Mutating a minibinder against Burkholderiales thioredoxin

The starting design was a 65-residue minibinder modeled against thioredoxin from Burkholderiales. All structures and outcomes here were computed rather than measured, so every effect on binding is a prediction.

Target sequence: MSAVIEAGERDFDSALAGPRPFLVDFSASWCGPCKAMAPALEAFAQRRGNELPVLKVDIDAAPGLANRYGIRSVPTLMLFRDGKPLATQAGMMSERQLASFVEQHLPPRERTPVEQDPRRPQIELDW

Starting design: MSLEEALRRFREIMRRISASPEFSFADMRRAQERFERELRRRGYSEEEILEYYYENPELFKLPPR

Co-folded model of the target and the binder:
Amino acid sequence: MSAVIEAGERDFDSALAGPRPFLVDFSASWCGPCKAMAPALEAFAQRRGNELPVLKVDIDAAPGLANRYGIRSVPTLMLFRDGKPLATQAGMMSERQLASFVEQHLPPRERTPVEQDPRRPQIELDW
Amino acid sequence: MSLEEALRRFREIMRRISASPEFSFADMRRAQERFERELRRRGYSEEEILEYYYENPELFKLPPR
Repeated sequence: MSAVIEAGERDFDSALAGPRPFLVDFSASWCGPCKAMAPALEAFAQRRGNELPVLKVDIDAAPGLANRYGIRSVPTLMLFRDGKPLATQAGMMSERQLASFVEQHLPPRERTPVEQDPRRPQIELDW
Repeated sequence: MSLEEALRRFREIMRRISASPEFSFADMRRAQERFERELRRRGYSEEEILEYYYENPELFKLPPR
């Protein structure tokens, strides 16, 4: 079961509007380096996907997204937070480089944010 | 033509396409397919081509200009 989300414009816009940062791989089926990177991206997503969604956008299937973010090469990795791009790297990355890229721009957290998510439904807390 | 020369030509073509005011992913697709076709003509299998990319990621980046 793949942890990488194959995303069209609708899925992308949903992630963009959501509360969590996410990583996007702008890719193409004809792109040799994209195919070579796929195992590393999957391994990263398996490890981090619950905390950081990993989306894969096919620039041929969603050219509007590629145009919106000025994508001029594949693969291009882009990190999003608060509805806007935080960081971009054009070119292949290994799993280790993916981890470093994310850590450099999204400092790691010591705890799972689920318990501290202010969007959780009400709960009977002591007051 | 040597593998090194083929790679040099490919990198230059991709750089020119990426920098062009008339940028097109169709041009990139054609250049990518031509490069892989030349590798296959030299006897590289599909698996060997993917391994070449994986082992040489710096050769397939487009650095900022």

The binder sat on the target in three places. S18 in helix 1 and S20 in the following loop hydrogen-bonded through their backbones to target R72, and F23 in that loop lay against the same arginine. On helix 2, F25 nestled among target W30, I59, I71, R72, S73 and V74, M28 touched target W30, R72 and S73, and R29 and Q32 also leaned on that tryptophan. On helix 3, L50 met target K35 and A36, Y53 covered target G32, P33 and A36, and F60 touched target P33. Each candidate was made from the best design so far, called the template.

With R29->F + Q32->E in helix 2, predicted binding came out far weaker than for the starting design. Both original side chains had rested on target W30. The candidate could not be placed reliably on the target, so there were no new contacts to interpret, and neither mutation could be blamed alone.

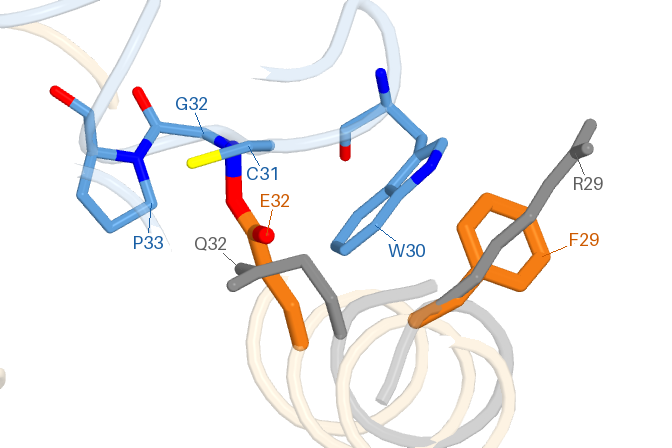
R29->F + Q32->E beside target W30, G32 and P33, with old side chains gray, new ones orange and target residues blue. The close-ups each come from a single predicted structure, whose polar contacts are dashed; only those that persist from model to model count as bonds in the text.

When P57->M in helix 3 was modeled, the complex was stabilized. Proline had only grazed target M92, whereas methionine lay against target M92, M93 and S94, and binder Y53 also gained contact with M92. The longer, flexible nonpolar side chain probably covered surface that proline could not reach, and may also have suited the helix better. This candidate became the template.

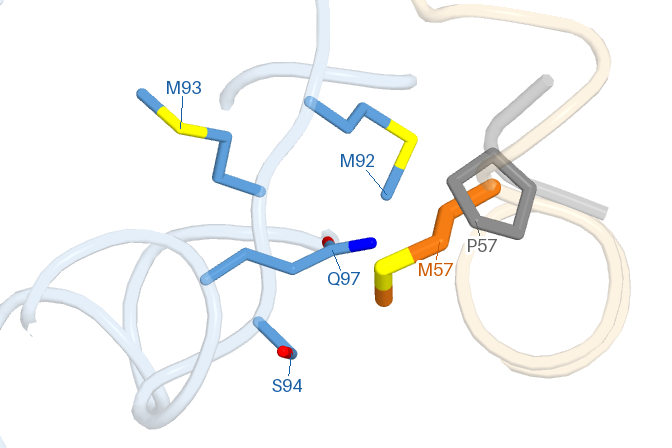
P57->M beside target M92, M93, S94 and Q97.

Given F25->M + R29->P in helix 2, the model expected diminished binding. M25 kept most of the phenylalanine's partners but lost target V74, while P29 still touched target W30. Poorer filling of the hydrophobic patch or a proline straining the helix could each have been responsible.

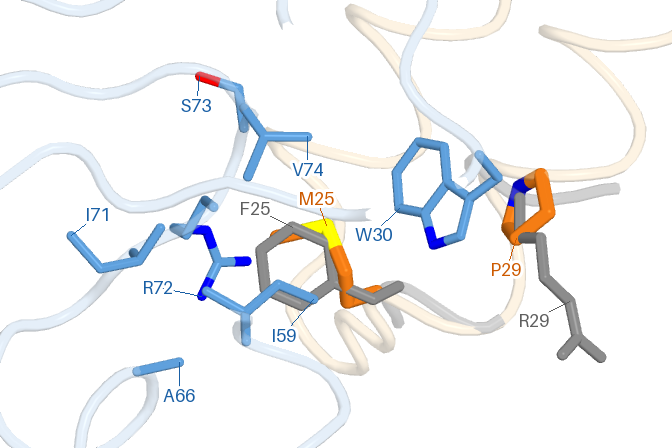
F25->M + R29->P beside target W30, I59 and I71 through V74.

With F23->E in the loop after helix 1, computed binding came out far weaker than for the template. The ring had lain against target R72, but glutamate hardly reached target I71 or R72, and binder S18 lost its hydrogen bond to the R72 backbone. An opposite charge near the arginine was apparently no substitute for aromatic packing.

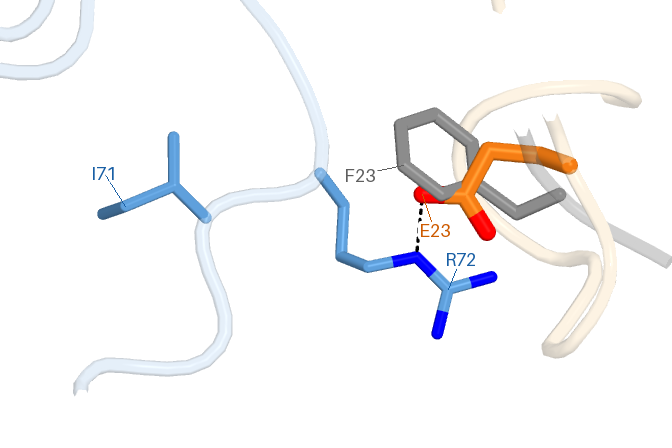
F23->E beside target I71 and R72.

Modeling M28->D in helix 2 destabilized the complex. Aspartate kept contact with target W30 but no longer reached target R72 or S73. Farther away, binder Y53 came off target M92 and binder F60 off target P33. A short, charged side chain seemed unable to bridge the tryptophan and the arginine's loop as methionine had.

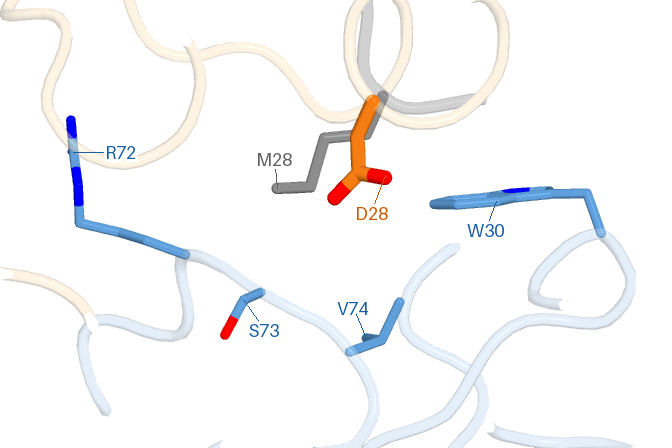
M28->D beside target W30, R72, S73 and V74.

Given S18->Q + K61->N, in helix 1 and the loop after helix 3, the model expected improved binding. Q18 kept its own backbone hydrogen bond to target R72 and traded serine's bond to the R72 backbone for packing against that residue. K61 had only skimmed target Q89 through M93 and Q97, whereas N61 settled on target G91 and hydrogen-bonded to the backbone of target M92. A short amide plausibly suited this exposed backbone, although the two effects were not separated. Both mutations joined M57 in the template.

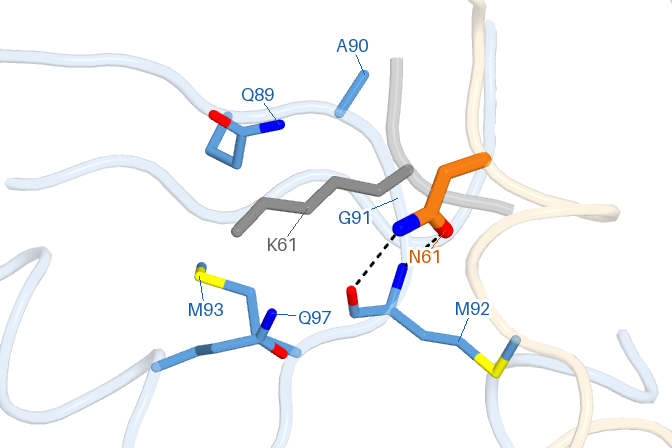
K61->N beside target Q89 through M93 and Q97.

With F23->K, predicted binding came out weaker than for the new template. Lysine still lay along target R72 but brought a like charge close to it. Binder Q18 lost its packing on that arginine and binder S20 its backbone hydrogen bond, while binder Y54 gained target M92. Repulsion may have added to the cost of removing the ring, but charge could not be the whole explanation, since glutamate had also fared badly.

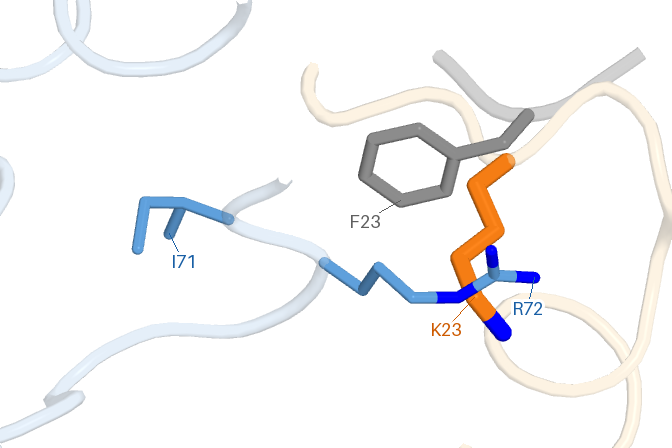
F23->K beside target I71 and R72.

When F23->Y was modeled, the complex was strongly destabilized. Tyrosine rested on target R72 as phenylalanine had, and the only contact lost was the packing of binder Q18 on that arginine. The contacts did not explain so large a penalty for one added hydroxyl.

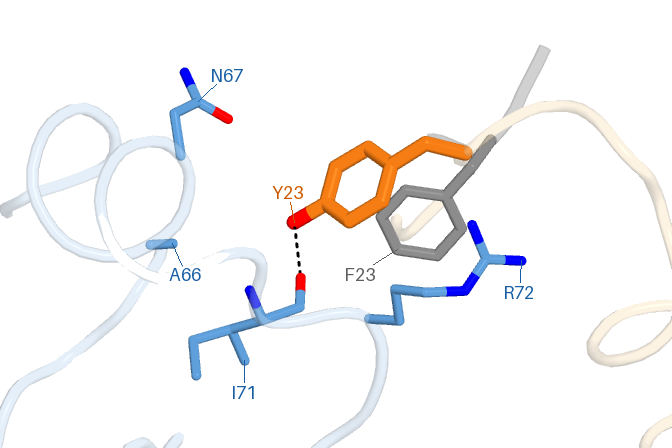
F23->Y beside target A66, N67, I71 and R72.

Given Y53->D in helix 3, the model expected greatly diminished binding. Tyrosine had covered target G32, P33 and M92, and with aspartate no dependable bound arrangement emerged. That largely nonpolar surface probably needed a broad ring and offered little to a small carboxylate, which is costly to remove from water.

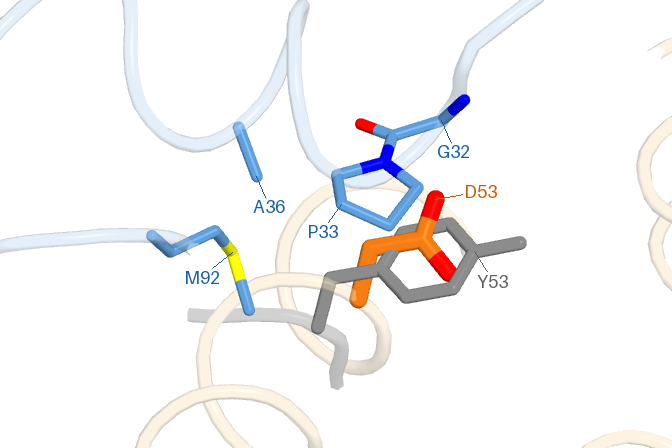
Y53->D, overlaid on the template's pose, beside target G32, P33, A36 and M92.

With S20->D + M57->V, in the first loop and helix 3, computed binding came out far weaker than for the template. D20 preserved the backbone hydrogen bond to target R72, while V57 held target M92 but lost target M93. Valine's shorter reach and poorer fit in helices may have mattered, but so may the new charge in the loop.

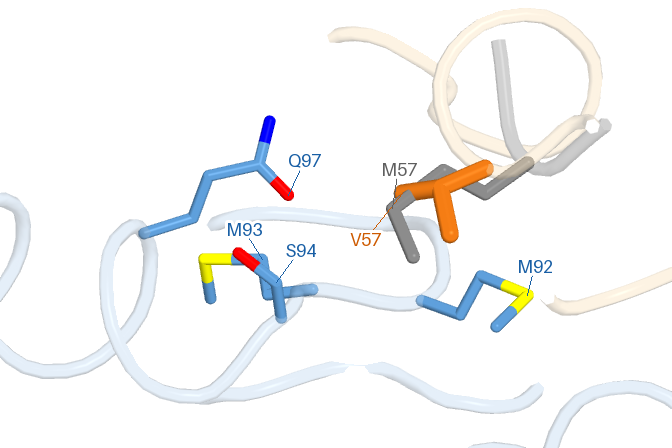
M57->V beside target M92, M93, S94 and Q97.

When M28->D was modeled again, now alongside Q18 and N61, the complex was destabilized. As before, aspartate kept only target W30 and gave up target R72 and S73. Binder Q18 also stopped packing against R72. A new hydrogen bond from binder Q32 to the backbone of target G32 and a contact between binder Y54 and target A40 evidently did not compensate.

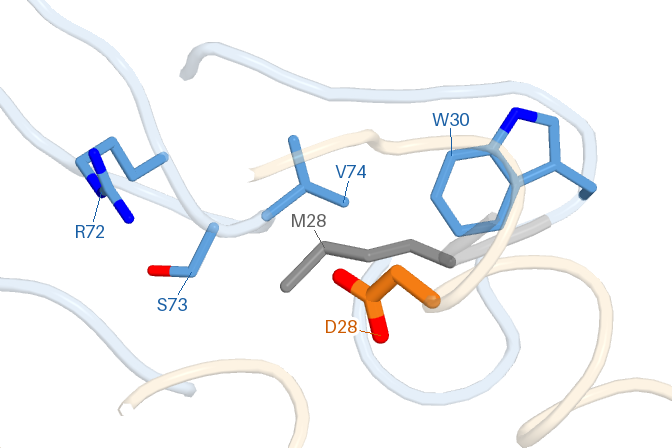
M28->D on the later template, beside target W30, R72, S73 and V74.

Given Q18->V in helix 1, the model expected essentially unaltered binding. Valine lost glutamine's packing against target R72 but kept the backbone hydrogen bond, suggesting that the packing contributed little. This hinted that N61 had mattered in the earlier pair, without isolating it. The template kept Q18.

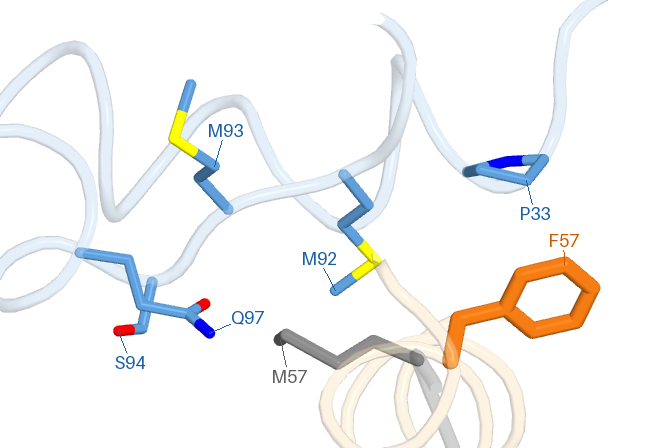
M57->F beside target P33, M92, M93, S94 and Q97.



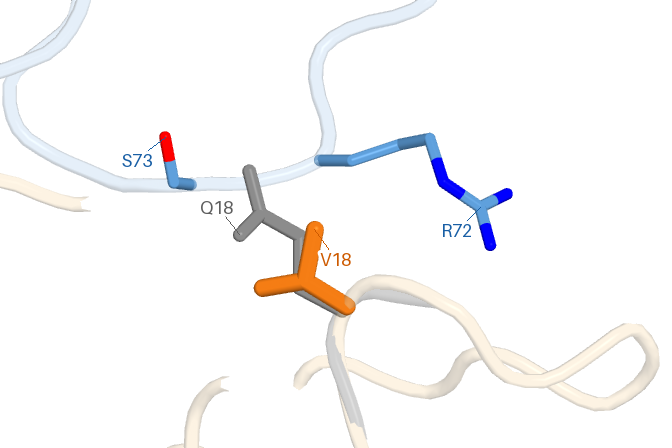
Q18->V beside target R72 and S73.

Just before that valine candidate, M57->F in helix 3 had been modeled on the same template, and predicted binding came out weaker. Phenylalanine touched target M92 but not M93, while binder Y53 lost target M92 and binder Y54 lost target A36. Like valine at position 57, the rigid ring seemed unable to follow the target loop as methionine did, so hydrophobicity alone was probably insufficient.

When Q32->Y in helix 2 was modeled, the complex was stabilized. Glutamine had touched only target W30, whereas tyrosine spanned target W30 and P33. Binder Y54 took over contact with target M92 from binder Y53, and binder Q18 lost its packing on target R72. Aromatic rings pack well against both tryptophan and proline, which likely explained the gain. Y32 was carried into the template.

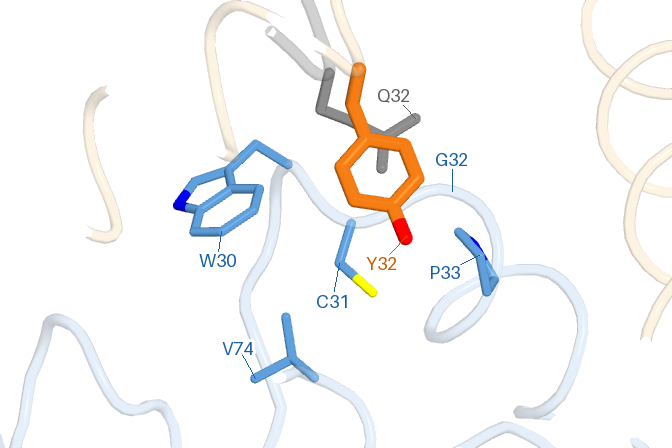
Q32->Y beside target W30, C31, G32, P33 and V74.

Given S20->T + M28->R, in the first loop and helix 2, the model expected diminished binding. R28 kept methionine's contacts with target W30 and S73 and added a hydrogen bond to the backbone of target R72, but binder T20 and Q18 both lost their backbone bonds to that arginine. Elsewhere, binder E46 formed a salt bridge with target K35, binder Y53 regained target M92, and binder Y54 exchanged target M92 for A40. The lost backbone bonds may have outweighed the additions, though neither mutation was tested alone.

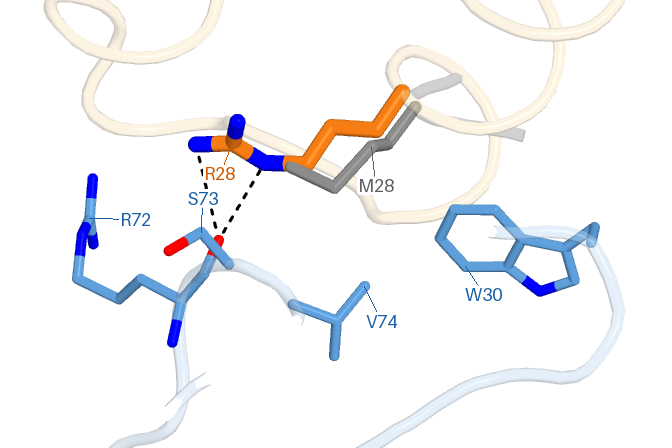
M28->R beside target W30, R72, S73 and V74.

With Y32->S, predicted binding came out far weaker than for the template. Serine still touched target W30 but fell short of target P33. Binder Y54 lost target S94, while binder Q18 packed against target R72 again. This supported the inference that position 32 benefited from a side chain large enough to cover both the tryptophan and the proline.

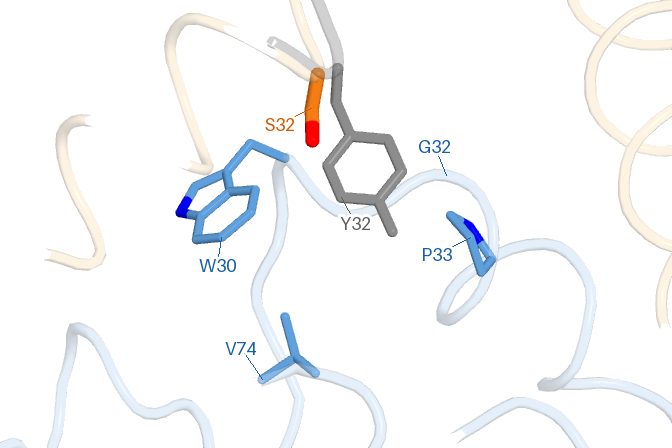
Y32->S beside target W30, G32, P33 and V74.

The best design overall carried S18->Q + Q32->Y + P57->M + K61->N. Its predicted binding was far better than that of the starting design, and its interface was modeled with confidence.

Final design: MSLEEALRRFREIMRRIQASPEFSFADMRRAYERFERELRRRGYSEEEILEYYYENMELFNLPPR

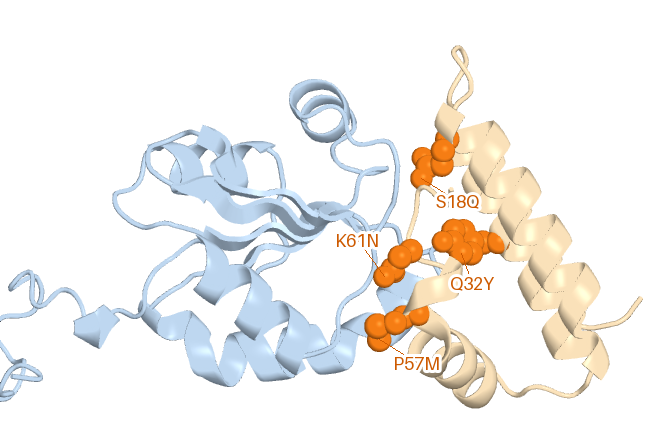
The whole final complex, with the target pale blue, the binder pale orange and side chains that differ from the start as orange spheres.

For this target, the predictions favored aromatic and flexible nonpolar side chains flanked by backbone hydrogen bonds. On the binder, that meant phenylalanine at 23 against target R72, tyrosine at 32 across target W30 and P33, and tyrosine at 53 over target G32 and P33. Phenylalanine at 25 filled the patch around target I59 and V74, although it was never changed alone. Methionine was preferred at 28, between target W30 and S73, and at 57, against target M92. At the edges, the favored designs kept backbone bonds from binder positions 18 and 20 to target R72, with glutamine or valine acceptable at 18, and the best had an asparagine at 61 bonded to the target M92 backbone.

The predictions argued against acidic residues at binder positions 23, 28 and 53, lysine or even tyrosine at 23, serine at 32, and proline or phenylalanine at 57. Extra polar contacts were not predicted to pay when they came at the expense of existing packing or backbone bonds.